# Redesigning a minibinder against a bacterial cell-wall ligase, variant by variant

The target is UDP-N-acetylmuramoyl-tripeptide--D-alanyl-D-alanine ligase from Bacillaceae, possibly one domain of it: MDENHQKRSIIAITGSAGKTTTKELIASILSRRLKILKSKRNLNLPKYTENYAKSILPAHQALVLEYGMLKAGDIRKHCSIIQPNISIITTIGNAHIGNFNSSIVELARAKSEIIEGMDPLGRLYINADDTNSKLLVTDSFKGKIATVGIKEKADYQARNVTYSNVGMNFQVKMDGSIHNFSVPLYGLHNIYNALFSIAVTHQLGFTPKEMQQGFNFSNQILRNSRRLFVYRIANNVQIIDDTWSANPQATKAALDVLENLGKNNNIAVLGNMLELGGYTADGHKEVGEYLTKKKVHTLFTYGDYAKNIADAAIQSGFPKEKVFHFIEINSLNMALIRTLTPGTTVLIKGSHSLKMNRTVRYLRSFYK

The binder is a 65-residue minibinder, and its starting sequence is: MTFAERLVKQMRKFVAEDEEARKEFRKRFPGSKVPTDNDLLEFFEFLQSHDDLMERFLKFAEANR

A model of the two together, with the target as the first chain:
Amino acid sequence: MDENHQKRSIIAITGSAGKTTTKELIASILSRRLKILKSKRNLNLPKYTENYAKSILPAHQALVLEYGMLKAGDIRKHCSIIQPNISIITTIGNAHIGNFNSSIVELARAKSEIIEGMDPLGRLYINADDTNSKLLVTDSFKGKIATVGIKEKADYQARNVTYSNVGMNFQVKMDGSIHNFSVPLYGLHNIYNALFSIAVTHQLGFTPKEMQQGFNFSNQILRNSRRLFVYRIANNVQIIDDTWSANPQATKAALDVLENLGKNNNIAVLGNMLELGGYTADGHKEVGEYLTKKKVHTLFTYGDYAKNIADAAIQSGFPKEKVFHFIEINSLNMALIRTLTPGTTVLIKGSHSLKMNRTVRYLRSFYK
Amino acid sequence: MTFAERLVKQMRKFVAEDEEARKEFRKRFPGSKVPTDNDLLEFFEFLQSHDDLMERFLKFAEANR
């Protein structure tokens, strides 16, 4: 244990995406040596922080808390209940931006409440590659700021990023040496989640070996997560289950995963992306245009907004005879079942309320 | 074996073994002495709107691989 850990570490994670994953990765590493309290699942509003505060025991050596918000002021409220001394802001992005009058500036201001509410001499971790994070209000913060990144120079920078059969592989230089990491999660966004967990736990005195052991253990927590989880079944069929949620940025990331894991027959099954407000039409159009640049051979779309994905893909040159739009999920499921052949890789993604995890279950139930 | 062929194989066994499934199948496909593959696919389509019976079928299929 780090000798400077006499005071309890109180780790709070906020941001537009990756809060739950980052929390689970940190908790998996810390629990190798420490007794911890962590937020349950994605229960991340102030009322849940009040419950966690009542659950703190003297034996808890660290807290790992997810600080979500519905409106400005929520994160300030979290901090008034349990003040963090280590804070992570994962990203400032468009998820739920309609709740902030579609203003990225207002959203960044709301997320900055964690900076104003934390221990003023604490440690703050931010993403160097996230241009919107430049909108964070850090001028008066007197503590230490550390950065994670892939593209830009950062205090914790991933290099040699590759896709493997189990997830993402990458390297980080720490303490004068290059260390290899394997995280059982797909997509570049999960490299950032892993880097935050490495940065925080490195500062707390954990070794690269302990970090990797935590990543290996987290696989049990991430099983059936519906967040870019890959089922590999008979006849070389791969099902990429990304049915927990959807937004344009996350869907583009999922299409990158489909391209990188896919082989000769790649199917994208894309439903509506909800809660985009005025960005709805453009967000779906952007996905359709992006899709034509990736190795996608067949496109299924589900829902009224998702028709814009199909239309934009066709307008951008995607073969019309390979695009199938549905308003009823049952019809989509029958068409998909009739279309699947050996060697297919299929991505399934849409907003949570669409219940597209049922489609994934149907496909899995009949193959070993 | 294709995905559809595997579904048909499992549905045929399920209809033969589950009493409620058999009753519903006969109701929708009267006069069929031997269920056709297309009848069994259409029955799966119906089950997507019959939650209790669909859940039993999925558990059956998962257990029988």
């Amino acid at each position: 244990m780090d000798e400077n850990h006499q005071k309890r570490s109180i780790i709070a994670i906020t941001g537009s995406a990756g809060k739950t994953t980052t929390k689970e990765l940190i908790a998996s590493i810390l629990s190798r040596r420490l007794k911890i309290l962590k937020s349950k699942r994605n229960l991340n509003l102030p009322k849940y922080t009040e419950n966690y505060a009542k659950s703190i025991l003297p034996a808890h050596q660290a807290l790992v808390l997810e600080y979500g918000m519905l409106k400005a002021g929520d994160i300030r409220k979290h901090c008034s209940i349990i003040q963090p001394n280590i804070s992570i802001i994962t990203t400032i992005g468009n998820a739920h931006i309609g709740n902030f009058n579609s203003s990225i500036v207002e959203l960044a201001r709301a997320k900055s409440e964690i900076i104003e509410g934390m221990d003023p001499l604490g440690r703050l971790y931010i993403n160097a590659d996230d241009t919107n994070s430049k909108l964070l209000v850090t001028d008066s913060f007197k503590g230490k700021i550390a950065t994670v990144g892939i593209k830009e120079k950062a205090d914790y920078q991933a290099r040699n990023v590759t896709y493997s059969n189990v997830g993402m592989n990458f390297q980080v230089k720490m303490d004068g040496s290059i260390h290899n990491f394997s995280v059982p999660l797909y997509g570049l966004h999960n490299i950032y989640n892993a880097l935050f967990s490495i940065a925080v736990t490195h500062q707390l005195g954990f070794t690269p070996k302990e970090m990797q052991q935590g990543f290996n253990f987290s696989n049990q927590i991430l099983r059936n997560s519906r967040r870019l989880f890959v089922y590999r079944i008979a006849n070389n069929v791969q099902i990429i289950d990304d049915t927990w949620s959807a937004n344009p940025q996350a869907t583009k990331a999922a299409l990158d995963v489909l391209e990188n894991l896919g082989k000769n027959n790649n199917i994208a099954v894309l439903g509506n992306m909800l809660e985009l407000g005025g960005y709805t039409a453009d967000g779906h159009k952007e996905v359709g245009e992006y899709l034509t640049k990736k190795k996608v051979h067949t496109l299924f779309t589900y829902g009224d907004y998702a028709k814009n994905i199909a239309d934009a893909a066709i307008q951008s040159g995607f073969p019309k005879e390979k695009v199938f739009h549905f308003i009823e999920i049952n019809s989509l499921n029958m068409a998909l079942i009739r279309t699947l052949t050996p060697g297919t890789t299929v991505l399934i993604k849409g907003s949570h309320s669409l219940k597209m995890n049922r489609t994934v279950r149907y496909l899995r139930s009949f193959y070993k | 074996m294709t995905f559809a062929e595997r579904l048909v194989k499992q549905m045929r066994k399920f209809v033969a073994e589950d009493e409620e499934a058999r009753k519903e199948f006969r109701k929708r496909f009267p006069g069929s002495k031997v269920p056709t593959d297309n009848d069994l696919l259409e029955f799966f389509e119906f089950l997507q709107s019959h939650d209790d019976l669909m859940e039993r079928f999925l558990k059956f299929a998962e257990a029988n691989r």

Every structure and every effect described here is computed; nothing has been measured in a binding experiment.

1. What happens with methionine in place of Ala4, histidine in place of Leu41, aspartate in place of Glu55 and alanine in place of Arg65? In the starting design, Ala4 lies lightly against the target's Ile337, Leu41 rests on Met334, Glu55 forms a salt bridge with Arg361, and Arg65 at the chain's end covers Lys368. The combination is predicted to be strongly damaging, so the starting design remains the working design. The binder can no longer be placed with confidence, and with four mutations together, none can be singled out.

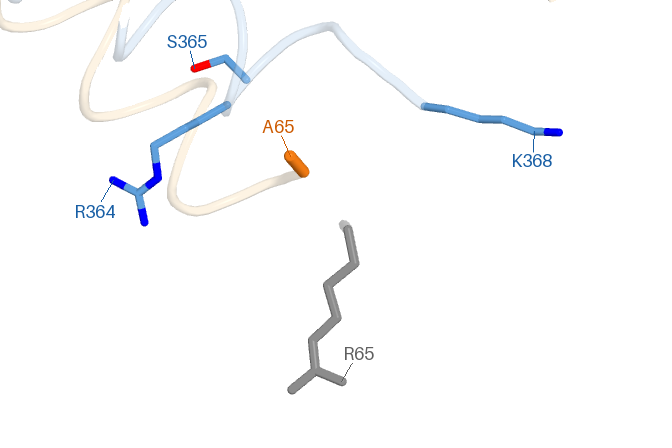
Alanine (orange) in place of the binder's Arg65 (gray), with the target's Arg364, Ser365 and Lys368 in blue. Here and below, any dashes link polar atoms that lie close in one sampled model; the text counts only contacts that most of the models share.

2. Does asparagine do the job in place of Glu62? This glutamate on helix 4 forms a salt bridge with the target's Arg361 and hydrogen-bonds to Ser365. The variant is expected to be a weaker binder, and the working design stays as it was. Asn62 keeps only a faint contact with Ser365, though Gln48 gains a backbone hydrogen bond to Arg358. Asparagine is shorter and uncharged, which probably explains the loss.

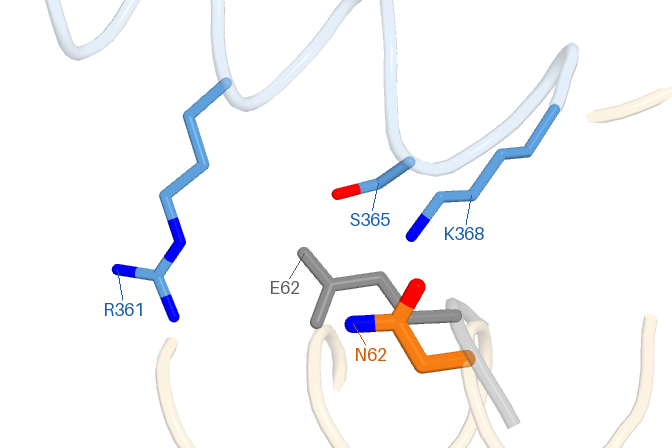
Asparagine in place of the binder's Glu62, near the target's Arg361, Ser365 and Lys368.

3. Next door, can Ala61 become glutamate? The alanine sits on helix 4 against the target's Phe366. Predicted affinity is far lower, and the mutation is dropped. Glu61 still touches Phe366, but neighboring Glu62 loses its contacts with Arg361 and Ser365. A likely reason is that a larger, charged side chain fits poorly beside an aromatic ring and disturbs its neighbor.

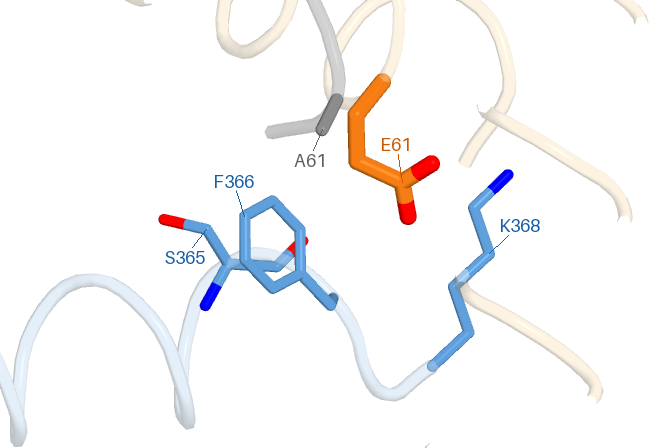
Glutamate in place of the binder's Ala61, near the target's Ser365, Phe366 and Lys368.

4. How does the binder take methionine in place of Phe3, isoleucine in place of Arg6, glutamate in place of Gln48 and aspartate in place of Glu62? Phe3 lies across Ile337, Leu340, Leu363, Phe366 and Tyr367 of the target, and Arg6 rests on the last two. Gln48 hydrogen-bonds to Asn333 and to the backbone of Asn330, while Glu62 holds Arg361 and Ser365. The variant ranks far lower in the predictions, and the working design is unchanged. No trustworthy placement remains, so the contacts cannot say which mutation matters most.

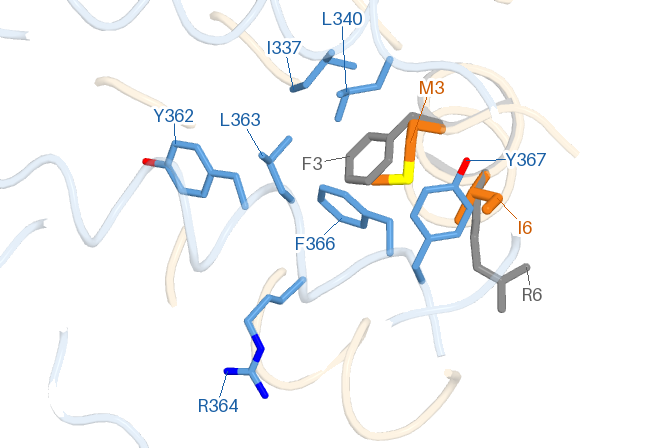
Methionine in place of Phe3 and isoleucine in place of Arg6, laid onto the earlier design's pose, with the target's Ile337, Leu340, Phe366 and Tyr367 among the residues drawn.

5. What if only Gln48 changes, to threonine? The glutamine, on helix 3, makes those hydrogen bonds to Asn333 and the Asn330 backbone and also lies against Tyr362. This single mutation is predicted to be severely damaging, and it is not kept. The modelled binder loses its confident position on the target. Threonine is shorter than glutamine, so it probably cannot cover the same ground.

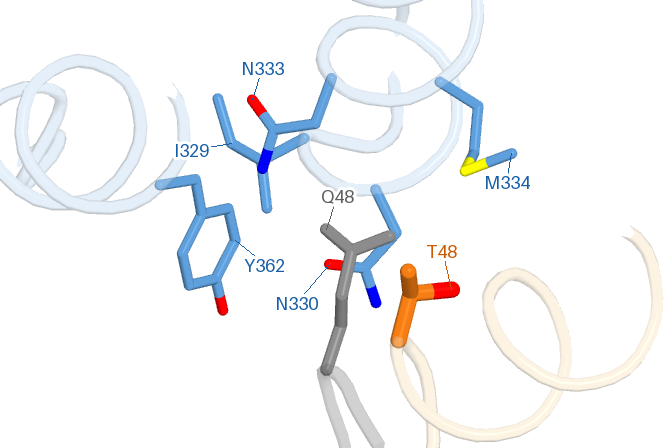
Threonine in place of the binder's Gln48, near the target's Asn330, Asn333, Met334 and Tyr362.

6. Can the design absorb aspartate in place of Phe3, tryptophan in place of Asp51, tryptophan in place of Leu58 and glycine in place of Ala61? Phe3 covers its nonpolar patch, Asp51 forms a salt bridge with Arg358, Leu58 touches Arg361 and Tyr362, and Ala61 meets Phe366. It is expected to be a much weaker binder, so the working design carries on without these mutations. The predicted complex is unreliable. Charged Asp3 is a poor match for a nonpolar surface, but its share of the damage is unknown.

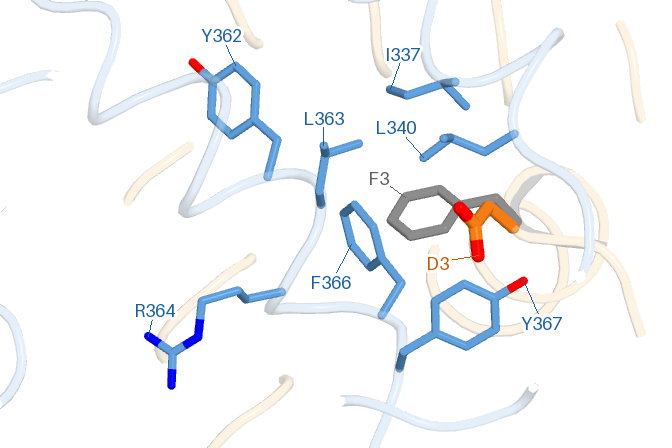
Aspartate in place of the binder's Phe3, laid onto the earlier design's pose, with the target's Ile337, Leu340, Leu363, Phe366 and Tyr367 among the residues drawn.

7. How does helix 1 fare with leucine in place of Phe3 and serine in place of Leu7? Phe3 has the broad contacts already described, and Leu7 fits against Ile337 and Phe366. Predicted affinity drops sharply, and both mutations are set aside. Again the binder has no dependable placement. Serine is small and polar where the target is nonpolar, a plausible contributor, although the pair was not separated.

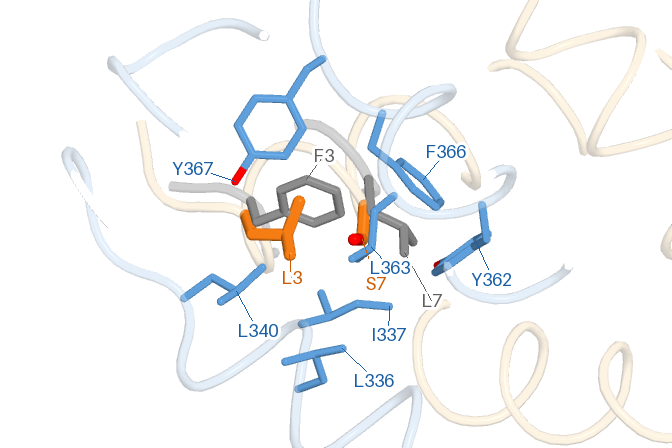
Leucine in place of Phe3 and serine in place of Leu7, with the target's Ile337, Leu340, Phe366 and Tyr367 among the residues drawn.

8. Does it matter whether position 58 holds leucine or isoleucine? Leu58, on helix 4, touches Arg361 and Tyr362. Isoleucine in its place is predicted to be advantageous, and it joins the working design. Ile58 keeps both contacts and adds Phe366. Elsewhere, Arg6 now hydrogen-bonds to Asn235 and the Lys368 backbone, while Glu62 loses its salt bridge with Arg361. The two side chains are alike in size and polarity, so the gain may owe more to these wider shifts than to the swap itself.

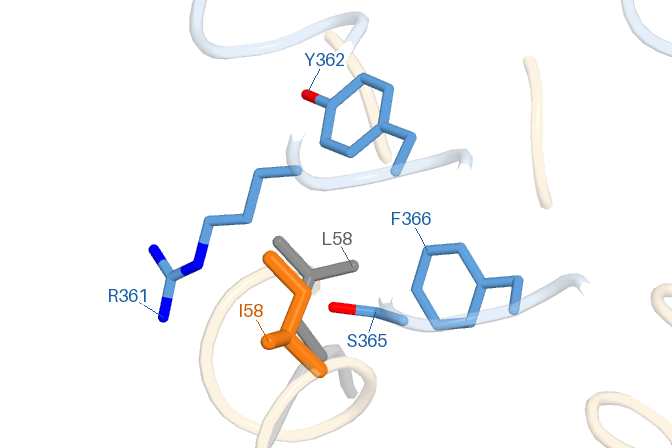
Isoleucine in place of the binder's Leu58, near the target's Arg361, Tyr362, Ser365 and Phe366.

9. What do alanine in place of Phe3 and asparagine in place of Ser49 do together? Phe3 still spans Ile337, Leu340, Leu363, Phe366 and Tyr367, and Ser49 hydrogen-bonds to Asn330. The variant ranks far below the working design in the predictions, and neither mutation is adopted. Confidence in the binder's position is lost, leaving no contacts to explain the result or to divide it between the two.

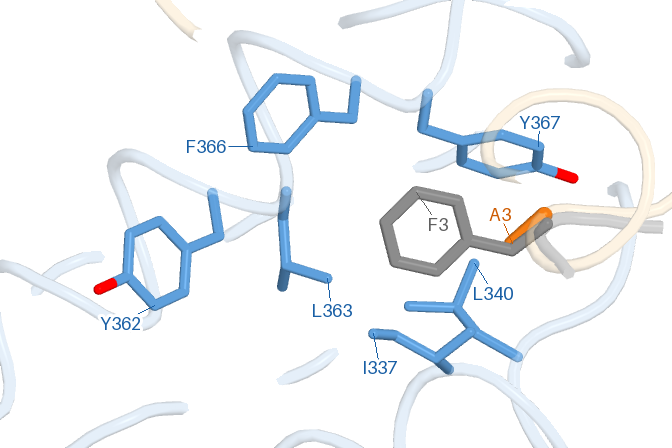
Alanine in place of the binder's Phe3, laid onto the earlier design's pose, with the target's Ile337, Leu340, Leu363, Phe366 and Tyr367 among the residues drawn.

10. On helix 3, how do glutamate in place of Asn38 and methionine in place of Gln48 perform? Asn38 has no steady contact with the target, while Gln48 hydrogen-bonds to Asn333 and the Asn330 backbone. Together they are expected to give a stronger binder, and both are carried forward. Glu38 forms a salt bridge with Arg338. Met48 gives up the hydrogen bonds but lies against Asn330, Asn333, Met334 and Tyr362. Opposite charges and a long nonpolar side chain plausibly suit these spots, though the two effects are not separated.

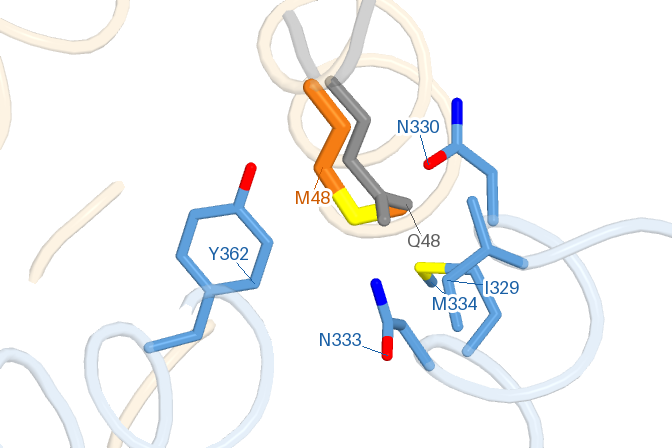
Methionine in place of the binder's Gln48, near the target's Asn330, Asn333, Met334 and Tyr362.

11. What follows from isoleucine in place of Arg6, lysine in place of Glu38, arginine in place of Glu45 and glutamine in place of Asp51? Arg6 touches Tyr367 and hydrogen-bonds to the Lys368 backbone, Glu38 pairs with Arg338, Glu45 rests on Met334, and Asp51 pairs with Arg358. Predicted affinity is lower, and the working design stands. Arg45 gains a salt bridge with Glu328 and a hydrogen bond to Ser331, but Lys38 and Gln51 make no steady contact. Lysine's positive charge near Arg338 may be part of the cost.

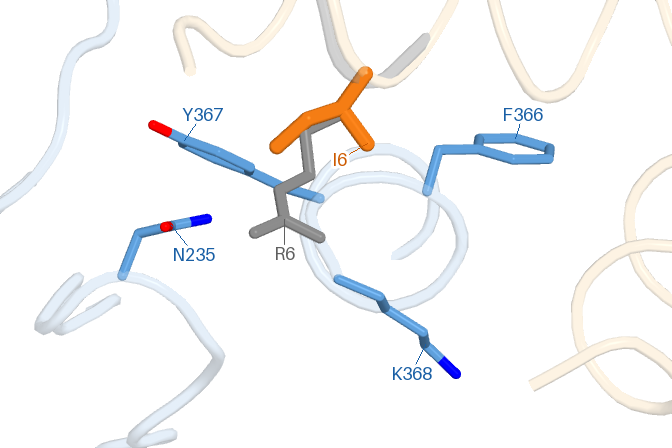
Isoleucine in place of the binder's Arg6, near the target's Asn235, Phe366, Tyr367 and Lys368.

12. Is there room for valine in place of Ala4, alanine in place of Arg6, glutamine in place of Glu38 and alanine in place of Phe44? Ala4 shares a backbone-to-backbone hydrogen bond with Ile337, Arg6 and Glu38 act as before, and Phe44 sits against Ile337, Tyr362 and Phe366. This set is predicted to be highly damaging and goes no further. Val4 touches Arg338 and Ala6 keeps Tyr367, but Gln38 and Ala44 have no steady contact. Alanine is probably too small to replace a phenyl ring at position 44, though the other mutations may contribute.

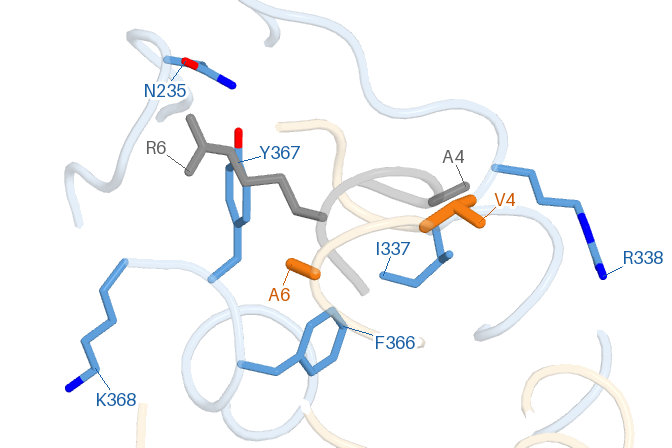
Valine in place of Ala4 and alanine in place of Arg6, near the target's Asn235, Ile337, Arg338, Tyr367 and Lys368.

13. And alanine in place of Phe3, alanine in place of Arg6, histidine in place of Gln10 and leucine in place of Ile58? Phe3 and Arg6 hold their usual places on helix 1, Gln10 touches Phe366 and hydrogen-bonds to its backbone, and Ile58 also meets Phe366. The combination is predicted to be advantageous, and all four enter the working design. Ala3 still touches Ile337, Leu340 and Tyr367, Ala6 meets Phe366 and Tyr367, and His10 keeps both of glutamine's contacts. Leu58 reaches Arg361, Tyr362 and Ser365, while Asp51 loses its salt bridge. Smaller side chains may allow a closer fit, but the contacts do not settle which mutation helps.

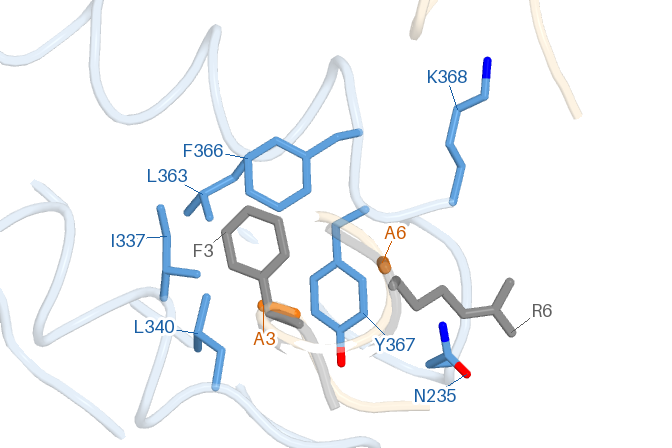
Alanine in place of both Phe3 and Arg6, with the target's Ile337, Leu340, Phe366 and Tyr367 among the residues drawn.

14. What do two arginines do, one in place of Leu7 and one in place of Glu55? Leu7 lies against Ile337 and Phe366, and Glu55 forms a salt bridge with Arg361. The variant is expected to be a far weaker binder, and the working design keeps its leucine and glutamate. The binder's placement becomes uncertain. One arginine brings charge to a nonpolar site and the other sets like charge near Arg361; either could be to blame.

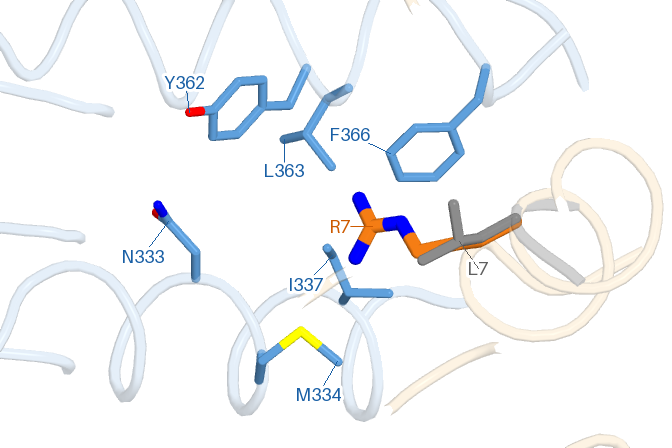
Arginine in place of the binder's Leu7, laid onto the earlier design's pose, with the target's Met334, Ile337, Tyr362 and Phe366 among the residues drawn.

15. Finally, how do isoleucine in place of Leu58 and arginine in place of Glu62 compare? Leu58 touches Arg361, Tyr362 and Ser365; Glu62 pairs with Arg361, hydrogen-bonds to Ser365 and makes a backbone hydrogen bond to Lys368. The pair is predicted to be tolerated, with affinity about level, so the working design is not replaced. Ile58 keeps Tyr362 and Ser365. Arg62 retains the backbone bond but sits close to like-charged Arg361. Why this costs so little is not clear from the contacts.

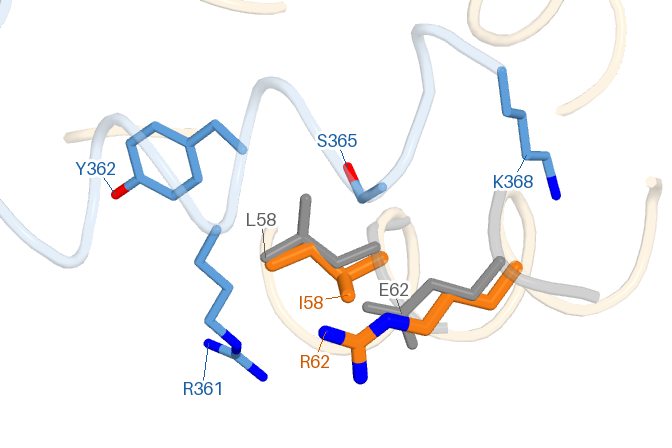
Isoleucine in place of Leu58 and arginine in place of Glu62, near the target's Arg361, Tyr362, Ser365 and Lys368.

The best design overall is the one reached with Ala3, Ala6, His10 and Leu58, which also carries Glu38 and Met48. It is expected to be a far stronger binder than the starting design: MTAAEALVKHMRKFVAEDEEARKEFRKRFPGSKVPTDEDLLEFFEFLMSHDDLMERFLKFAEANR

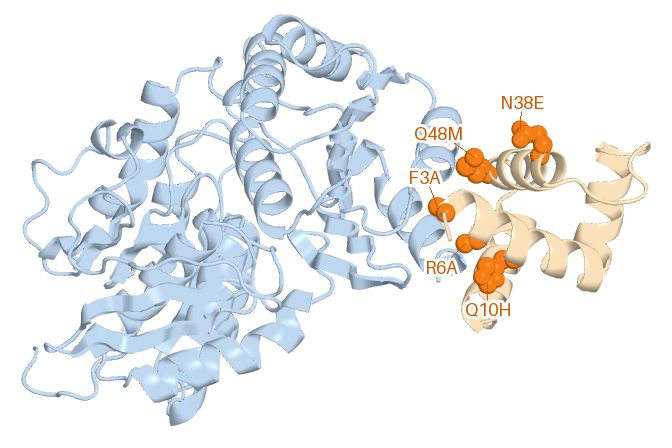
The whole predicted complex, with the target in pale blue, the binder in pale orange and the side chains that differ from the start as orange spheres.

## What this target wants from a binder

The predictions favor a nonpolar core facing Met334, Ile337, Tyr362 and Phe366. Leu7 and Phe44 belong to it: every variant that makes position 7 polar or shrinks position 44 does badly, though always alongside other mutations. Position 58 accepts leucine or isoleucine. Position 48 favors a long side chain, with methionine faring well beside Glu38, while threonine alone is damaging. Position 61 favors alanine over glutamate.

Around this core, the target's arginines favor acidic partners: Glu38 for Arg338 and Glu55 for Arg361, again judged from combined mutations. At position 62, glutamate is preferred to asparagine, yet arginine is tolerated alongside Ile58. The salt bridge from Asp51 seems dispensable, since the best design lacks it.

Helix 1 calls for more caution. Alanine at positions 3 and 6 appears in both better and worse combinations, so its value probably depends on the company it keeps. The things to avoid are charged or small polar side chains against the nonpolar core, and positive charge beside Arg338.